Shaping a minibinder against a ribosomal protein acetyltransferase

A tryptophan stood in a loop at one side of the site, near a helix and several strands that mixed charged and hydrophobic side chains. The target was the [ribosomal protein bS18]-alanine N-acetyltransferase of Pseudidiomarina, and the binder was a helical protein of 66 residues. Every structure and every conclusion about binding here came from computation, not measurement.

Target sequence: MAPRIVELVSYPSDMLEIEQACHFSPWSETTLRDCFRQSYLIYGALTEHNELLGYCIVQVIADEFNLMNIAVRPSHQGQGIGAQLLARLQESAAAAKAKIWLEVRVSNAQAIRLYESFGFKVIGKRPHYYRCATGYEDALVMGWHGEHATA

Starting binder: MSEELREHLKKFRKFLKDFKEFKKFYSAFKKSGDASEDRERFYEETSPIYQRQYEKFQKKLEELLQ

Backbone model:
């Protein structure tokens, strides 16, 4: 069954578990909860039984959308859930005539290819931005404008 | 009042509400003693975005009032 992509308006109980399973440097529970008390756009992927499979957290400031965090439960990765979250984000940004930007580890070739397939382009680089097991690694900064086809 | 001006003011009011909430969270973070690098980076990188957008709203408002 394909998941439902919905806007989350309150902190779901298993969000922290997913965050900790997905990221080398996970956000704290306080940070995750604070996103629901600020002007963020948060999408979740839910099963038919309302179980959270993944989410994305988007900072929205006028016509600038920043994809701050995206995570998909490890047991459900490789099923297109990340792409569905990204497509919903692009739909919202296009309706608002907004641009999207994001940062991604240079080593995350899979995510970079996904973003490129959705029309994102590299617009910059931040040296030594992400902590990793051997020290720090660079981030790519990627951007998207609603002029590109989503597919 | 033109429709374009009315819509601009609606968007500007929404923006100002969001900016006010952001300032409250940033102030609370600074008072908390929280040393989290990701939270510090978040607030430091976000604040100038709000300021730039505020200036853009003001410039557009001036244009619509001429």
């Amino acid at each position: 069954m394909a998941p439902r992509i919905v806007e989350l308006v309150s902190y779901p109980s298993d969000m922290l578990e997913i965050e900790q399973a997905c990221h080398f440097s996970p956000w704290s529970e306080t940070t995750l909860r604070d996103c629901f008390r600020q002007s963020y756009l948060i999408y979740g992927a839910l099963t038919e039984h309302n179980e959270l499979l993944g989410y994305c957290i988007v900072q929205v400031i006028a016509d600038e959308f920043n994809l701050m965090n995206i995570a998909v439960r490890p047991s459900h990765q490789g099923q297109g859930i990340g792409a569905q979250l990204l497509a919903r984000l692009q739909e919202s940004a296009a309706a608002a005539k907004a641009k999207i930007w994001l940062e991604v580890r240079v080593s995350n070739a899979q995510a970079i290819r996904l973003y490129e397939s959705f029309g994102f382009k590299v617009i910059g680089k931040r040296p030594h931005y992400y902590r990793c097991a051997t020290g720090y690694e660079d981030a790519l900064v990627m951007g998207w404008h609603g002029e590109h086809a989503t597919a | 009042m033109s429709e374009e001006l009315r819509e601009h003011l609606k968007k500007f009011r929404k923006f100002l509400k969001d900016f006010k909430e952001f300032k409250k969270f940033y102030s609370a973070f600074k008072k908390s003693g929280d040393a989290s690098e990701d939270r510090e980076r978040f607030y430091e990188e976000t604040s100038p975005i709000y300021q730039r957008q505020y200036e853009k709203f003001q410039k557009k408002l001036e244009e619509l009032l001429q």

Each trial made a change in the baseline, the best design up to that point, and was judged against it.

Trial 1. Phe25→Arg replaced a ring on the binder's first helix that lay against the target's Asp34, Arg37 and Gln38. Predicted affinity stayed about level, and the baseline stood. The arginine formed a salt bridge with Asp34 but came close to the positive Arg37, so attraction and repulsion may have cancelled.

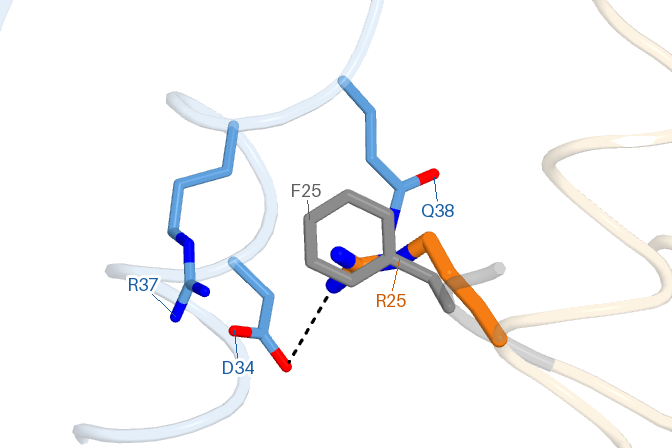
Phe25→Arg, with the old side chain in gray, the new one in orange and the target's Asp34, Arg37 and Gln38 in blue. Dashes in these pictures mark polar contacts in a single prediction; the text counts only contacts that most of the models share.

Trial 2. Arg41→Ala, on the second helix, removed a side chain that rested on the target's Tyr129 and hydrogen-bonded to it. The modelled interface was essentially unchanged, and the arginine stayed. Alanine made no lasting contact, suggesting that the link to Tyr129 was worth little in this design.

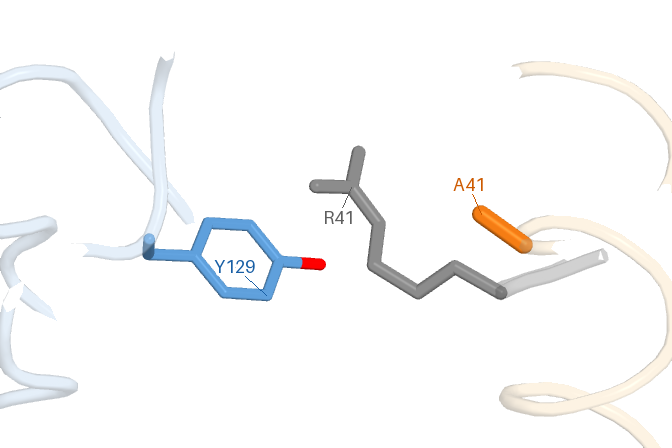
Arg41→Ala beside the target's Tyr129.

Trial 3. Phe22→Asp altered a first-helix residue that only grazed the target's Gln38. Predicted affinity decreased, and the change was dropped. The variant could not be placed reliably on the target. So faint a contact hardly explained this, though the ring may have supported the binder's own fold.

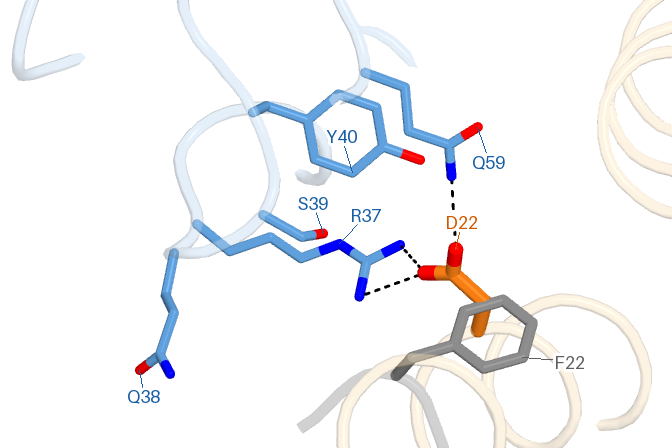
Phe22→Asp near the target's Arg37, Gln38, Ser39, Tyr40 and Gln59.

Trial 4. Asp38→Leu changed a second-helix residue that brushed the target's loop tryptophan, Trp27, and its Thr31. The result was a predicted loss, so the aspartate remained. Leucine did settle against Trp27, but hydrophobic contact was apparently a poor trade for a small, charged group here.

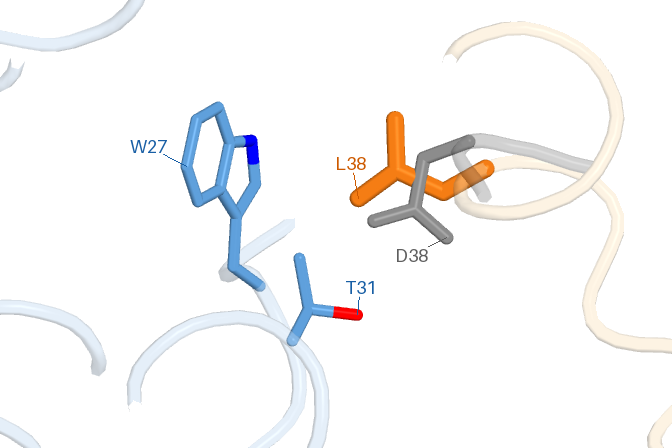
Asp38→Leu with the target's Trp27 and Thr31.

Trial 5. Phe57→Val shortened a side chain, late in the second helix, that leaned on the target's Ala62. There was no clear predicted gain or loss, and the baseline held. Valine kept no regular contact with the target, which implied that this one contributed little.

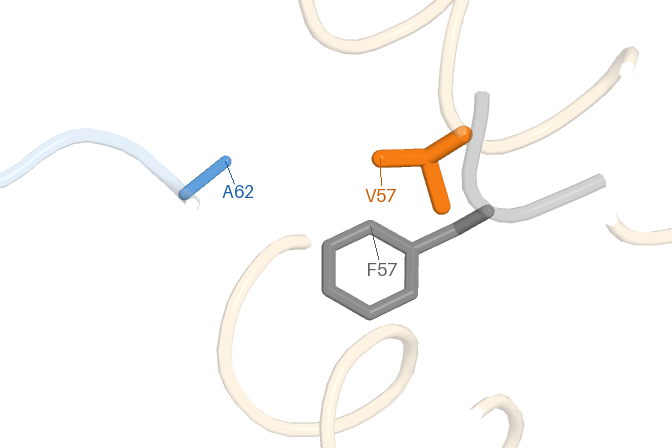
Phe57→Val next to the target's Ala62.

Trial 6. Tyr43→Arg replaced a second-helix ring in marginal contact with the target's Gln38. The modelled interface deteriorated sharply, and tyrosine was retained. No dependable binding arrangement emerged. Perhaps the ring helped position the helices, but its slight contact left the result unexplained.

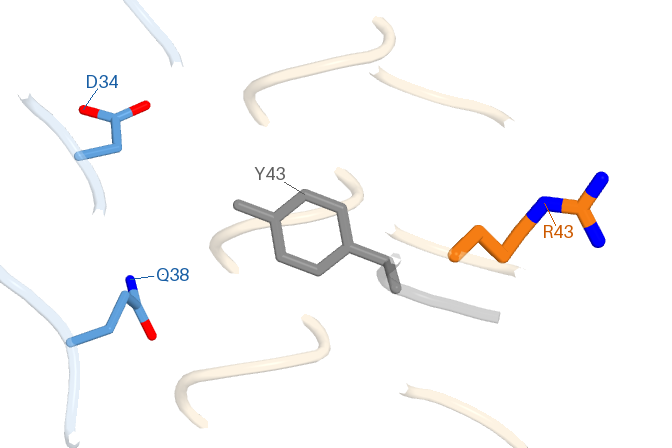
Tyr43→Arg near the target's Asp34 and Gln38.

Trial 7. Phe42→Leu trimmed a second-helix residue that sat against the target's Tyr40 and Met68. Predicted affinity increased, and this variant became the baseline. Leucine only skimmed Trp27, Thr31 and Met68, while the binder's Arg41 stopped resting on Tyr129. The contacts alone did not explain the gain; a smaller side chain may have let the helix seat more comfortably.

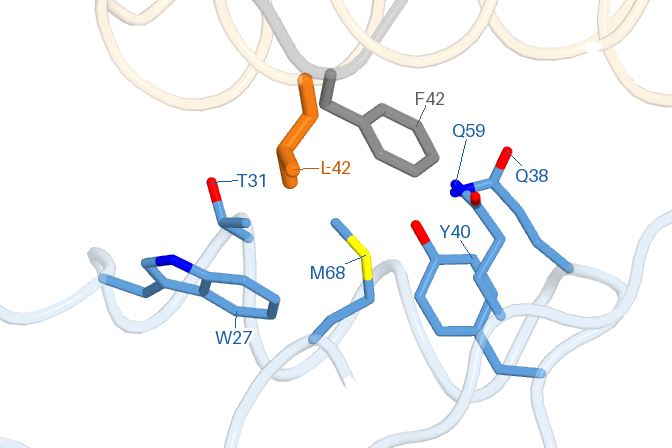
Phe42→Leu among the target's Trp27, Thr31, Gln38, Tyr40, Gln59 and Met68.

Trial 8. Gln53→Arg changed a second-helix residue that touched the target's Ile61 and Ala62 and hydrogen-bonded to Glu64. A large predicted gain followed, and the change was carried forward. Arginine kept the contact with Ile61 and formed a salt bridge with Asp63, its long stem and positive tip plausibly suiting a hydrophobic spot beside an acidic loop. Elsewhere, the binder's Asp18 engaged the target's Ser39, and its Asp38 settled against Trp27.

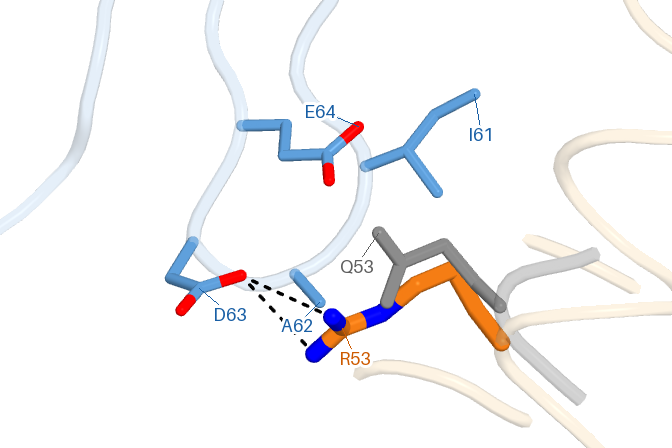
Gln53→Arg with the target's Ile61, Ala62, Asp63 and Glu64.

Trial 9. Arg41→Ala returned on the new baseline, where the arginine touched the target's Met68 and Tyr129, hydrogen-bonded to the latter and formed a salt bridge with Glu103. This time predicted affinity decreased steeply, and the change was rejected. The variant found no convincing position on the target. A residue dispensable in trial 2 had apparently become an anchor as its contacts developed.

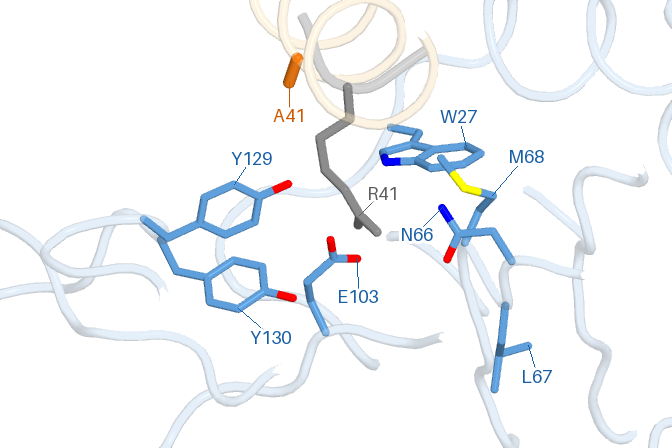
Arg41→Ala amid the target's Trp27, Asn66, Leu67, Met68, Glu103, Tyr129 and Tyr130.

Trial 10. Asp38→Thr altered a residue that now lay against the target's Trp27 and Thr31, with hydrogen bonds to Thr31 and the backbone of Ser28. The change was expected to reduce affinity greatly and was discarded. The binder's placement became uncertain. Threonine, though polar, probably lacked the reach and charge to stand in for the carboxylate.

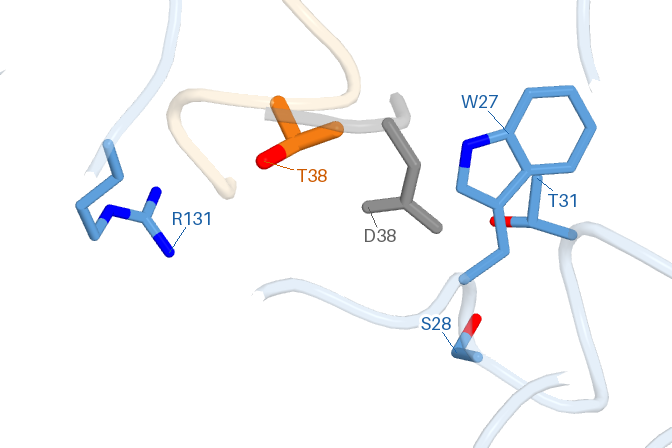
Asp38→Thr, laid onto the earlier design's pose, with the target's Trp27, Ser28, Thr31 and Arg131.

Trial 11. Glu45→Lys reversed a second-helix charge that sat near the target's negative Glu103, on a side chain that touched and hydrogen-bonded to Tyr129. Predicted affinity barely moved, so glutamate stayed. Lysine paired with Glu103 and touched Met68 but gave up Tyr129, seemingly an even exchange.

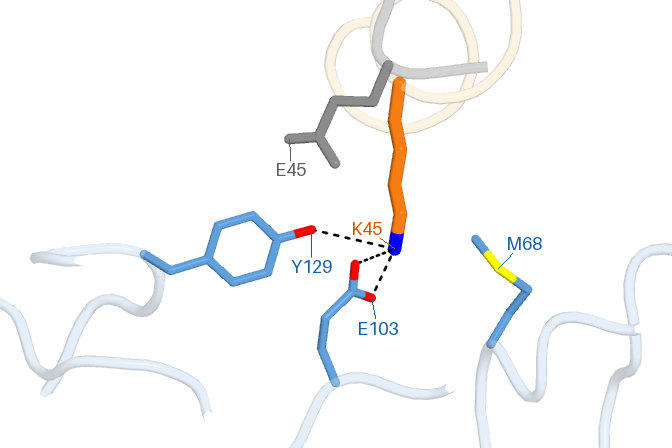
Glu45→Lys with the target's Met68, Glu103 and Tyr129.

Trial 12. Phe25→Tyr added a hydroxyl to the ring lying across the target's Asp34, Arg37 and Gln38. The modelled interface improved, giving a new baseline. Tyrosine touched the same residues, so the contacts offered no explanation. A ring with a polar edge may simply have suited this polar surface better.

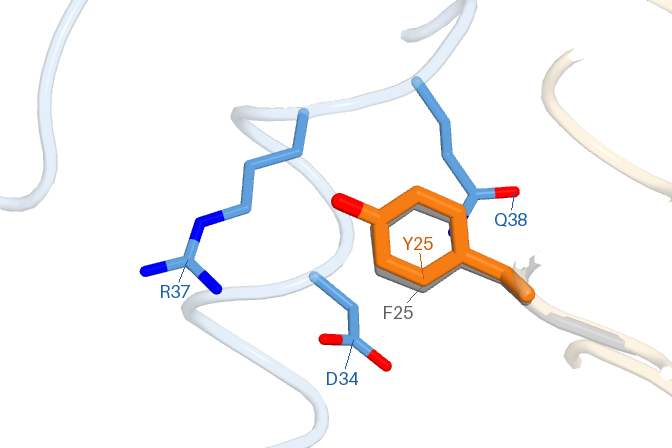
Phe25→Tyr against the target's Asp34, Arg37 and Gln38.

Trial 13. Tyr25→Ile exchanged that ring, still spanning Asp34, Arg37 and Gln38, for a branched aliphatic group. The predicted loss was large, and tyrosine was kept. Isoleucine reached only Gln38 and was probably too short to cover the patch. The binder's Arg39 also lost a hydrogen bond to Thr31 and its Leu42 left Trp27, although Arg41 regained contact with Tyr129.

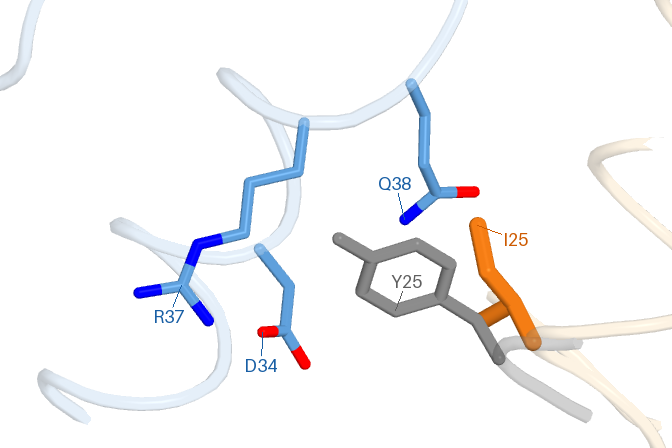
Tyr25→Ile with the target's Asp34, Arg37 and Gln38.

Trial 14. Arg41→Leu replaced a side chain that lay along the target's Met68, hydrogen-bonded to its backbone and paired with Glu103. The modelled interface deteriorated badly, leaving the baseline in place. Leucine held no stable contact, and other contacts shifted across both helices. Together with trial 9, this suggested that the position now needed arginine's length and charge.

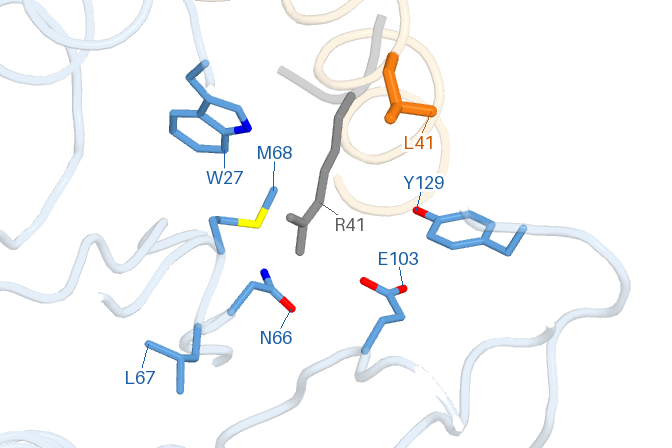
Arg41→Leu amid the target's Trp27, Asn66, Leu67, Met68, Glu103 and Tyr129.

Trial 15. Asp38→Phe put a ring where the aspartate touched the target's Trp27 and hydrogen-bonded to Thr31 and to both the side chain and backbone of Ser28. Predicted affinity decreased drastically, and the variant was set aside. It could not be positioned with any certainty. Like leucine and threonine, phenylalanine presumably could not do the carboxylate's job, even with a tryptophan nearby.

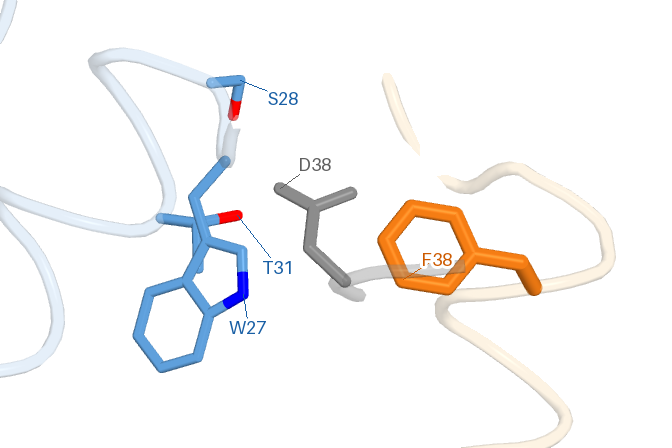
Asp38→Phe, laid onto the earlier design's pose, with the target's Trp27, Ser28 and Thr31.

Trial 16. Arg39→Val removed a second-helix side chain that hydrogen-bonded to the target's Thr31 and formed a salt bridge with Asp34. A heavy predicted loss ruled it out. No reliable complex was obtained, probably because short, nonpolar valine could supply neither interaction.

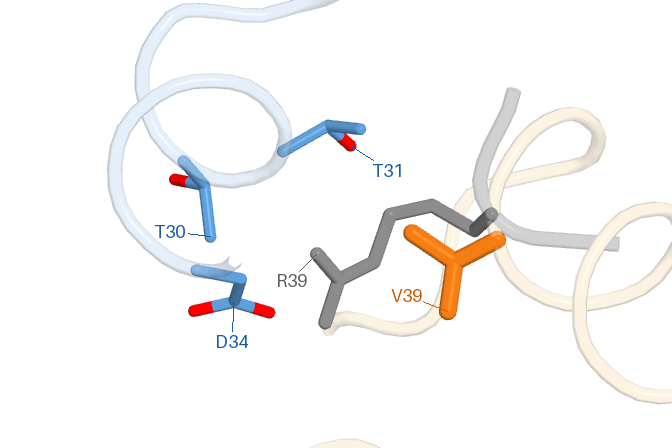
Arg39→Val, laid onto the earlier design's pose, with the target's Thr30, Thr31 and Asp34.

Trial 17. Tyr25→Arg brought arginine back to the position facing the target's Asp34, Arg37 and Gln38. It was expected to reduce affinity substantially and was not adopted. Arginine touched Gln38 and hydrogen-bonded to the backbone of Arg37, but sat near that residue's positive charge, while the binder's Asp18 lost Ser39. Unlike in trial 1, there was no salt bridge with Asp34, so the repulsion may have gone uncompensated.

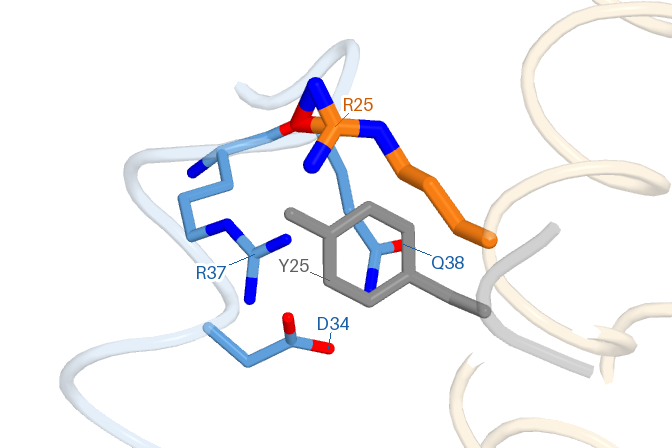
Tyr25→Arg with the target's Asp34, Arg37 and Gln38.

The best design carried Phe25→Tyr/Phe42→Leu/Gln53→Arg. Its interface was modelled with confidence and represented a large predicted gain over the start.

Final binder: MSEELREHLKKFRKFLKDFKEFKKYYSAFKKSGDASEDRERLYEETSPIYQRRYEKFQKKLEELLQ

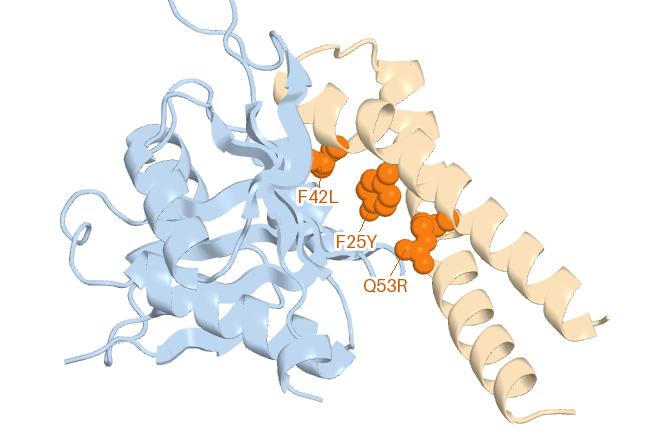
The whole final complex, with the target in pale blue, the binder in pale orange and the side chains that differ from the start as orange spheres.

For this target, the predictions favored binder arginines reaching toward acidic residues: Arg39 to Asp34, Arg41 to Glu103, and Arg53 to Asp63 and Glu64. They favored aspartate at binder position 38, hydrogen-bonding to Ser28 and Thr31 beside Trp27, with leucine preferred to phenylalanine at 42. Position 25 did best with an aromatic ring, especially tyrosine, across the target's Asp34, Arg37 and Gln38. The binder's Phe15, Ile49 and Tyr50 gathered around the target's Ile61, though none was tested.

The predictions argued against replacing the binder's Asp38 with a hydrophobic residue or threonine, stripping the charge from Arg39 or Arg41 in the refined interface, and swapping Tyr25 for isoleucine or arginine. They also disfavored exchanging the rings at 22 and 43 for the charged residues tried, however lightly those rings first touched the target. Positions 45 and 57 tolerated the changes tested, but position 41 showed that such tolerance could vanish as the rest of the interface changed.